Client: At this site, an arginine in a target loop is flanked by acidic antibody side chains. The target is a DUF2188 domain-containing protein from Microbacterium: MNITWKQADHDVYVATRDGEYAGFVAVDGASHVLHDRHSRRLGSYPSLSAARSALESFGAPASASAHRPRRSARSRRRPSTARSR

The starting antibody Fv is: VH: DVQLQESGPSLVKPSQTLSLTCSVTGDSVTRIISSWIRKFPGNRLEYMGYVNFFGEAEYNPSLKSRISITRDTSKNQYYLDLNSVTTEDTATYYCANTLRGYWGQGTLVTVSA VL: DIVLTQSPATLSVTPGNSVSLSCRASQSVSENLHWYQQKSHESPRLLIKYADESVSGIPSRFRGRGRGTRFRLSINSVETEDFGMYFCQQVYDGAWTFGGGTKLEIK

How do they meet?

Consultant: That arginine is R41, which pairs with VL E31, D52 and E53. Across the site, VH F53 and F54 cover a largely nonpolar strand surface. Antibody residues carry VH or VL, numbered sequentially along each chain; unlabelled ones are the target's. All structures and binding effects here are a model's predictions, not measurements.

Client: Does VH E56W with VL E31W gain affinity?

Consultant: No, predicted affinity falls. VH E56 grazes Y21, and VL E31 forms a salt bridge with R41. With both tryptophans, the variant has no reliable placement, so the contacts cannot show why.

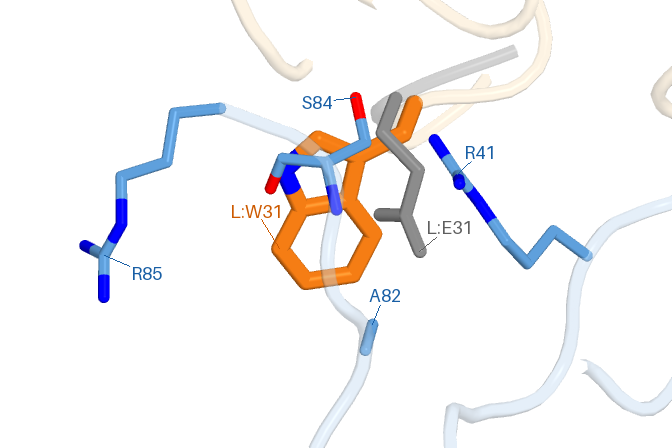
VL E31W near target R41, with the old side chain gray, the new one orange and target residues blue. Only one of the repeated predictions is pictured each time, with dashes for its possible hydrogen bonds; the text counts only contacts that most of the models share.

Client: Where does VL W96K stand against the best design so far?

Consultant: Ahead in predicted binding, so it is kept. The tryptophan in CDR-L3 rests against S39, whereas lysine hydrogen-bonds to the H38 backbone. A flexible donor apparently suits this polar loop better than a bulky ring.

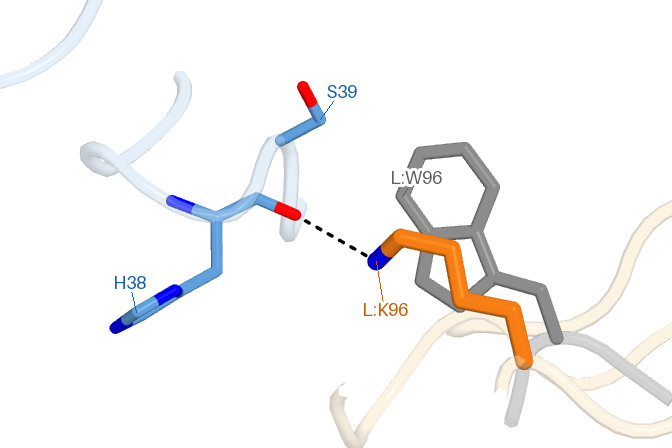
VL W96K beside target H38 and S39.

Client: Could VH F54G with VL Y50K cost some grip?

Consultant: Yes, the predicted grip loosens. Glycine gives up the packing of VH F54 on V14, T16 and Y21. VL Y50 lies against H35, R40 and R41 and bonds to the S39 backbone; lysine keeps only R41, bringing like charges together. The pose shifts, and either swap could be responsible.

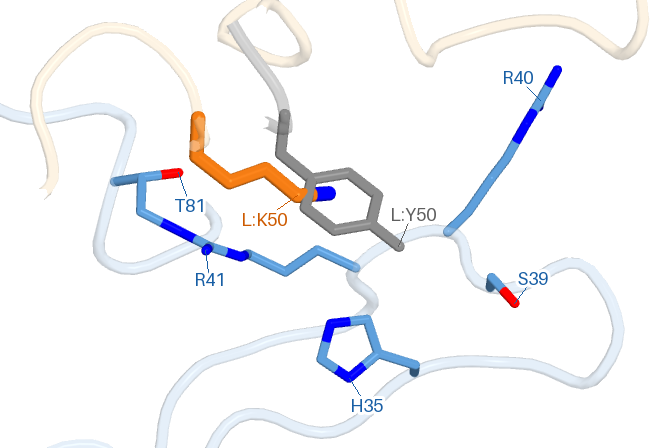
VL Y50K with target H35, S39, R40 and R41.

Client: Is the variant with VH R100K and VL D52S worse at binding?

Consultant: Yes, it is predicted to be worse. Lysine preserves the CDR-H3 salt bridges to D9 and D11, but serine loses the one to R41. VH R31 and VL Y50 also lose backbone hydrogen bonds. Keeping the charge at VH 100 does not protect this pair.

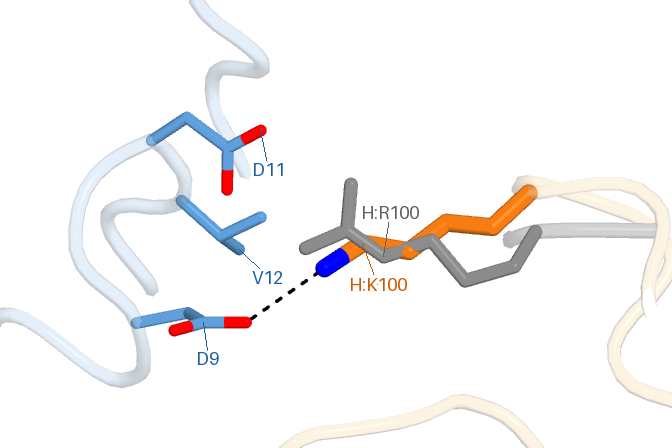
VH R100K near target D9 and D11.

Client: What would you expect from VH R31K with VH Y50I?

Consultant: Probably stronger binding, and both are carried forward. Yet VH R31 trades packing and a bond to the A8 backbone for a light touch on A8 and D9, and VH Y50 gives up its bond to the R37 backbone. The contacts do not explain the gain.

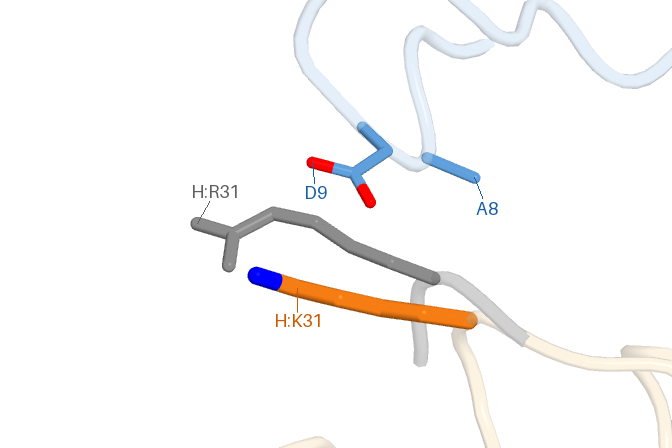
VH R31K beside target A8 and D9.

Client: Does VH F53M with VL E31K weaken or strengthen the association?

Consultant: It greatly weakens the modelled association. VH F53 spans V12, V14, Y21 and F24, while methionine reaches only V14. Lysine reverses the charge facing R41 and loses contact, and the VL D52 salt bridge goes too. Both ends of the interface plausibly suffer.

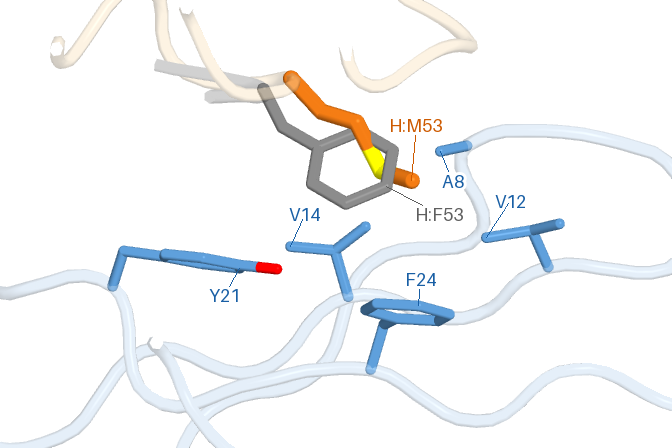
VH F53M with target V12, V14, Y21 and F24.

Client: Is VH F54Y an affinity gain?

Consultant: No, predicted affinity is about unchanged, so phenylalanine stays. Tyrosine keeps the packing on V14, T16 and Y21 and also reaches K6. The shared ring seems to do the work.

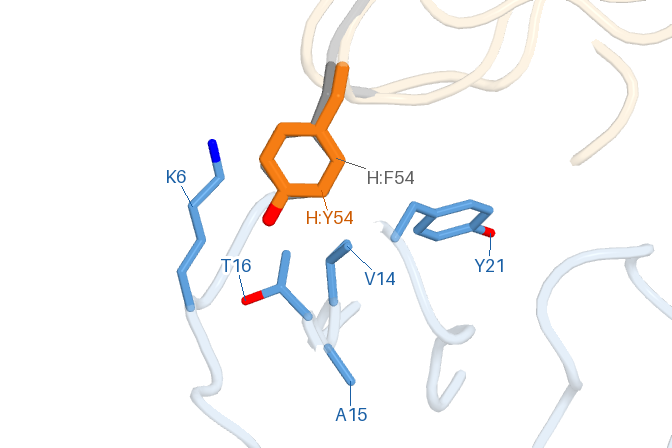
VH F54Y with target K6, V14, T16 and Y21.

Client: How does VH E56D with VL Y50K compare with the best design so far?

Consultant: It is predicted to be far behind. The swaps shorten an acid at the edge of Y21 and remove the tyrosine contacting H35, S39 and R41. No dependable pose emerges. Lysine near R41 is a suspect in both variants carrying it, but never appears alone.

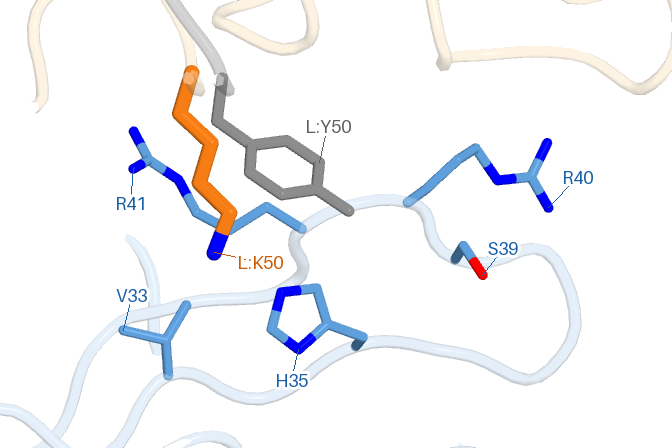
VL Y50K, overlaid on the earlier design's pose, with target H35, S39 and R41.

Client: Could VH K31R with VH F54M loosen the hold?

Consultant: No, the predicted hold stays much as before, and neither is kept. Arginine only brushes A8, much like lysine. Methionine retains T16 and Y21 but loses V14. The pose shifts and VH E56 gains a salt bridge with R37, which may compensate.

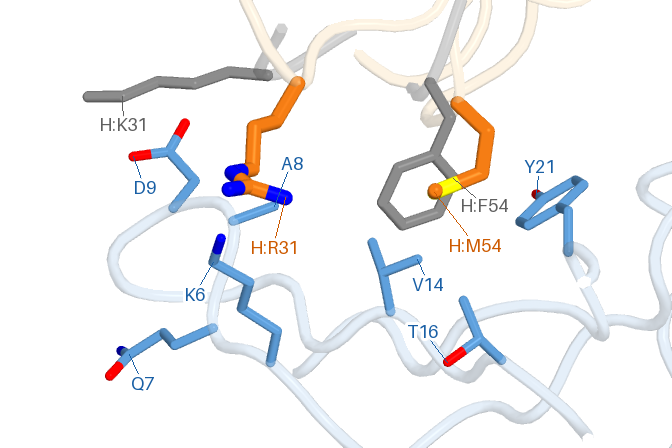
VH F54M and VH K31R with target A8, D9, V14, T16 and Y21.

Client: Is the variant with VL E31L and VL Y92T a worse binder?

Consultant: No, it is predicted to be about equivalent, and is set aside. Leucine hardly reaches R41, and the salt bridges from VL E31 and D52 both disappear, suggesting they are dispensable here. Threonine loses the tyrosine's packing on R40 but keeps the hydrogen bond, which comes from the antibody backbone.

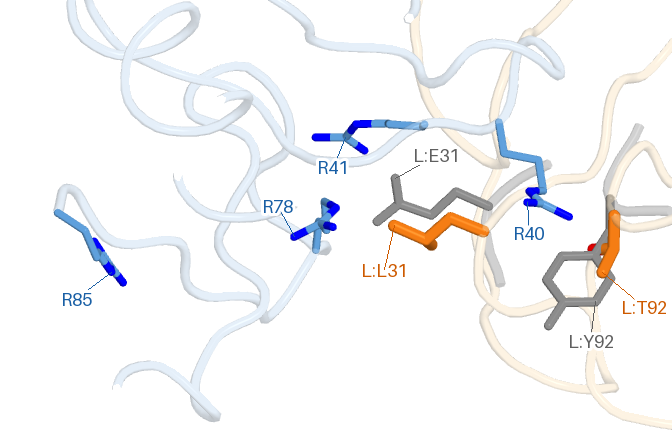
VL E31L and VL Y92T near target R40 and R41.

Client: What should VL E31D with VL N32Q do to binding strength?

Consultant: Probably weaken it greatly. Aspartate still pairs with R41 and adds R71. However, VL N32 packs against R40 and bonds to the R41 backbone, while the longer glutamine only skims them. The pose shifts, and VL Y50 loses H35 and S39. Precise fit seems to matter more than charge pairing here.

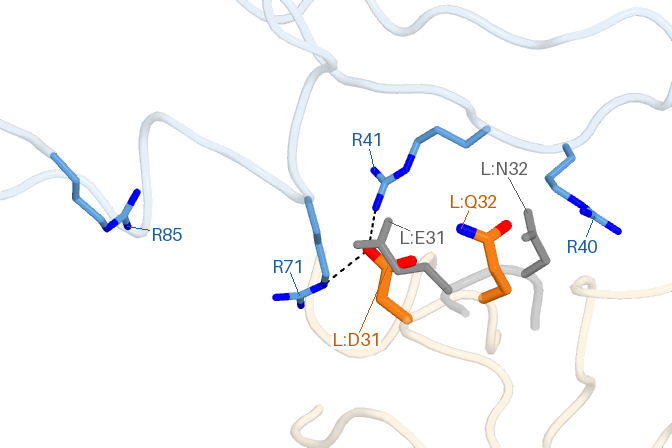
VL E31D and VL N32Q with target R40, R41 and R71.

Client: Does VH R100P strengthen or weaken the association?

Consultant: It sharply weakens the predicted association, leaving no trustworthy pose. Proline cannot replace the arginine's salt bridges to D9 and D11, and may also distort CDR-H3.

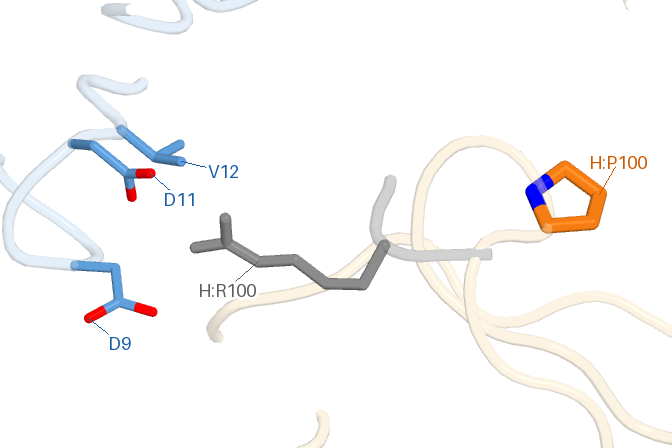
VH R100P, overlaid on the earlier design's pose, near target D9 and D11.

Client: Do VH I32Q and VH A57P together raise affinity?

Consultant: Yes, predicted affinity improves, and both are kept. Neither position touches the target steadily, before or after. They might shape CDR-H1 and CDR-H2, as proline restricts a backbone, but the contacts offer no explanation.

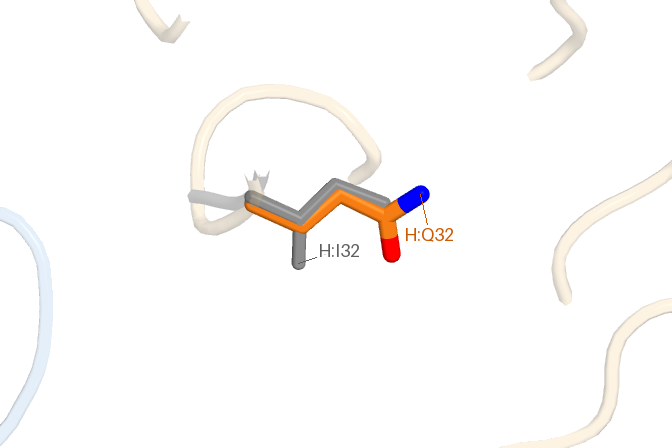
VH I32Q, with no target residue close enough to draw.

Client: Where does VH I50Y with VL N32Q stand?

Consultant: Behind the best design so far in predicted binding. Unlike isoleucine, tyrosine hydrogen-bonds to S39 and the H38 backbone. Glutamine keeps the R41 backbone bond but loses the packing on R40. As the pose shifts, VH K31, I33 and F53 lose D9, F24 and A8 respectively, which may outweigh the new bonds.

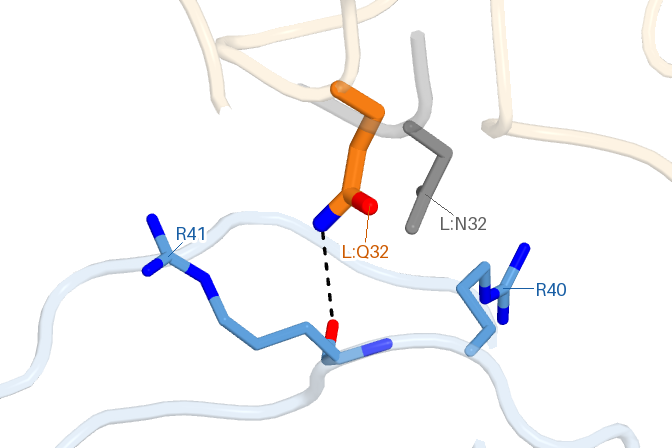
VL N32Q beside target R40 and R41.

Client: On this newer background, could VL E31D with VL N32Q cost grip?

Consultant: Yes, the predicted grip loosens greatly again. Aspartate holds R41, but glutamine loses R40 and the backbone bond. In the shifted pose, VL Y50 again leaves H35 and S39. Every variant with VL N32Q fares worse, though always with a second swap.

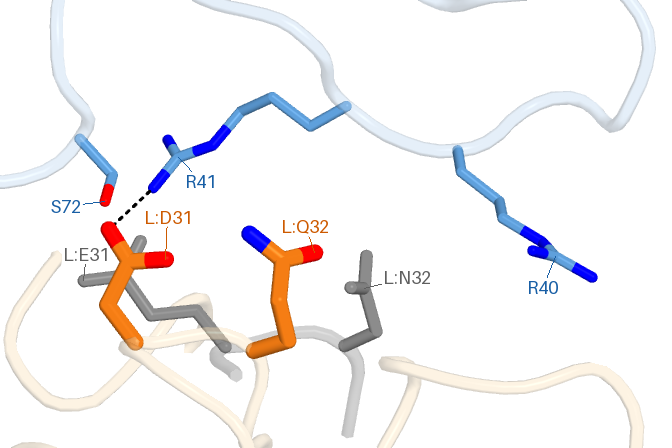
VL E31D and VL N32Q near target R40 and R41.

Client: Is the variant with VH F53W and VL D52P worse at binding?

Consultant: No, it is predicted to be roughly equivalent, and is not adopted. Tryptophan covers A8, V12, V14, Y21 and F24 just as phenylalanine does, though VH I33 loses F24. Proline drops the salt bridge to R41, again suggesting that it is optional.

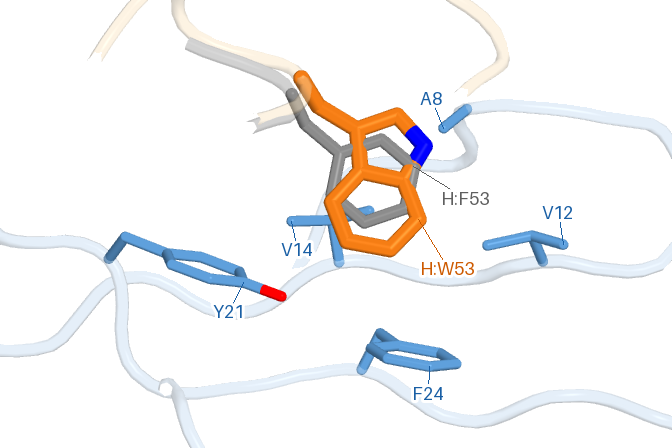
VH F53W with target A8, V12, V14, Y21 and F24.

Client: Which design is best overall?

Consultant: The one combining VH R31K, I32Q, Y50I and A57P with VL W96K. It has a confident modelled interface and is predicted to bind far better than the start: VH: DVQLQESGPSLVKPSQTLSLTCSVTGDSVTKQISSWIRKFPGNRLEYMGIVNFFGEPEYNPSLKSRISITRDTSKNQYYLDLNSVTTEDTATYYCANTLRGYWGQGTLVTVSA VL: DIVLTQSPATLSVTPGNSVSLSCRASQSVSENLHWYQQKSHESPRLLIKYADESVSGIPSRFRGRGRGTRFRLSINSVETEDFGMYFCQQVYDGAKTFGGGTKLEIK

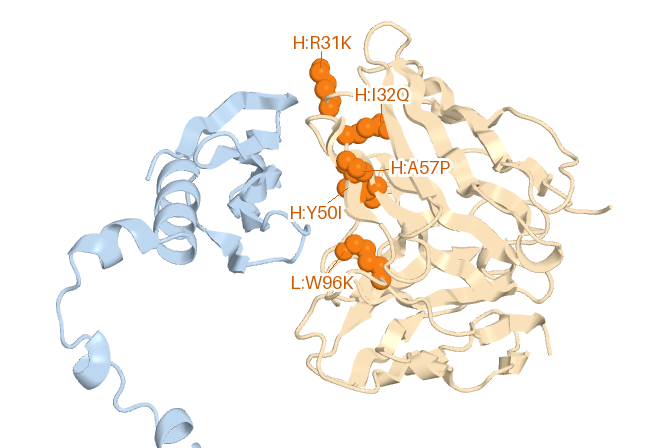
The final complex, with the target pale blue, the binder pale orange and side chains that differ from the start as orange spheres.

Client: What does this target want from a binder?

Consultant: On the strands, the predictions favor an aromatic ring at VH 53 and a substantial side chain at VH 54, covering the surface around V14 and Y21. They favor arginine at VH 100, facing D9 and D11. Along the H38 to R41 loop, they favor hydrogen bonds to the backbone, from VL N32, Y50 and K96. Acids suit R41, although the salt bridges from VL 31 and 52 look negotiable.

The predictions argue against proline at VH 100 and, less firmly because these swaps come in pairs, against lysine beside R41, glutamine at VL 32, methionine at VH 53 and glycine at VH 54.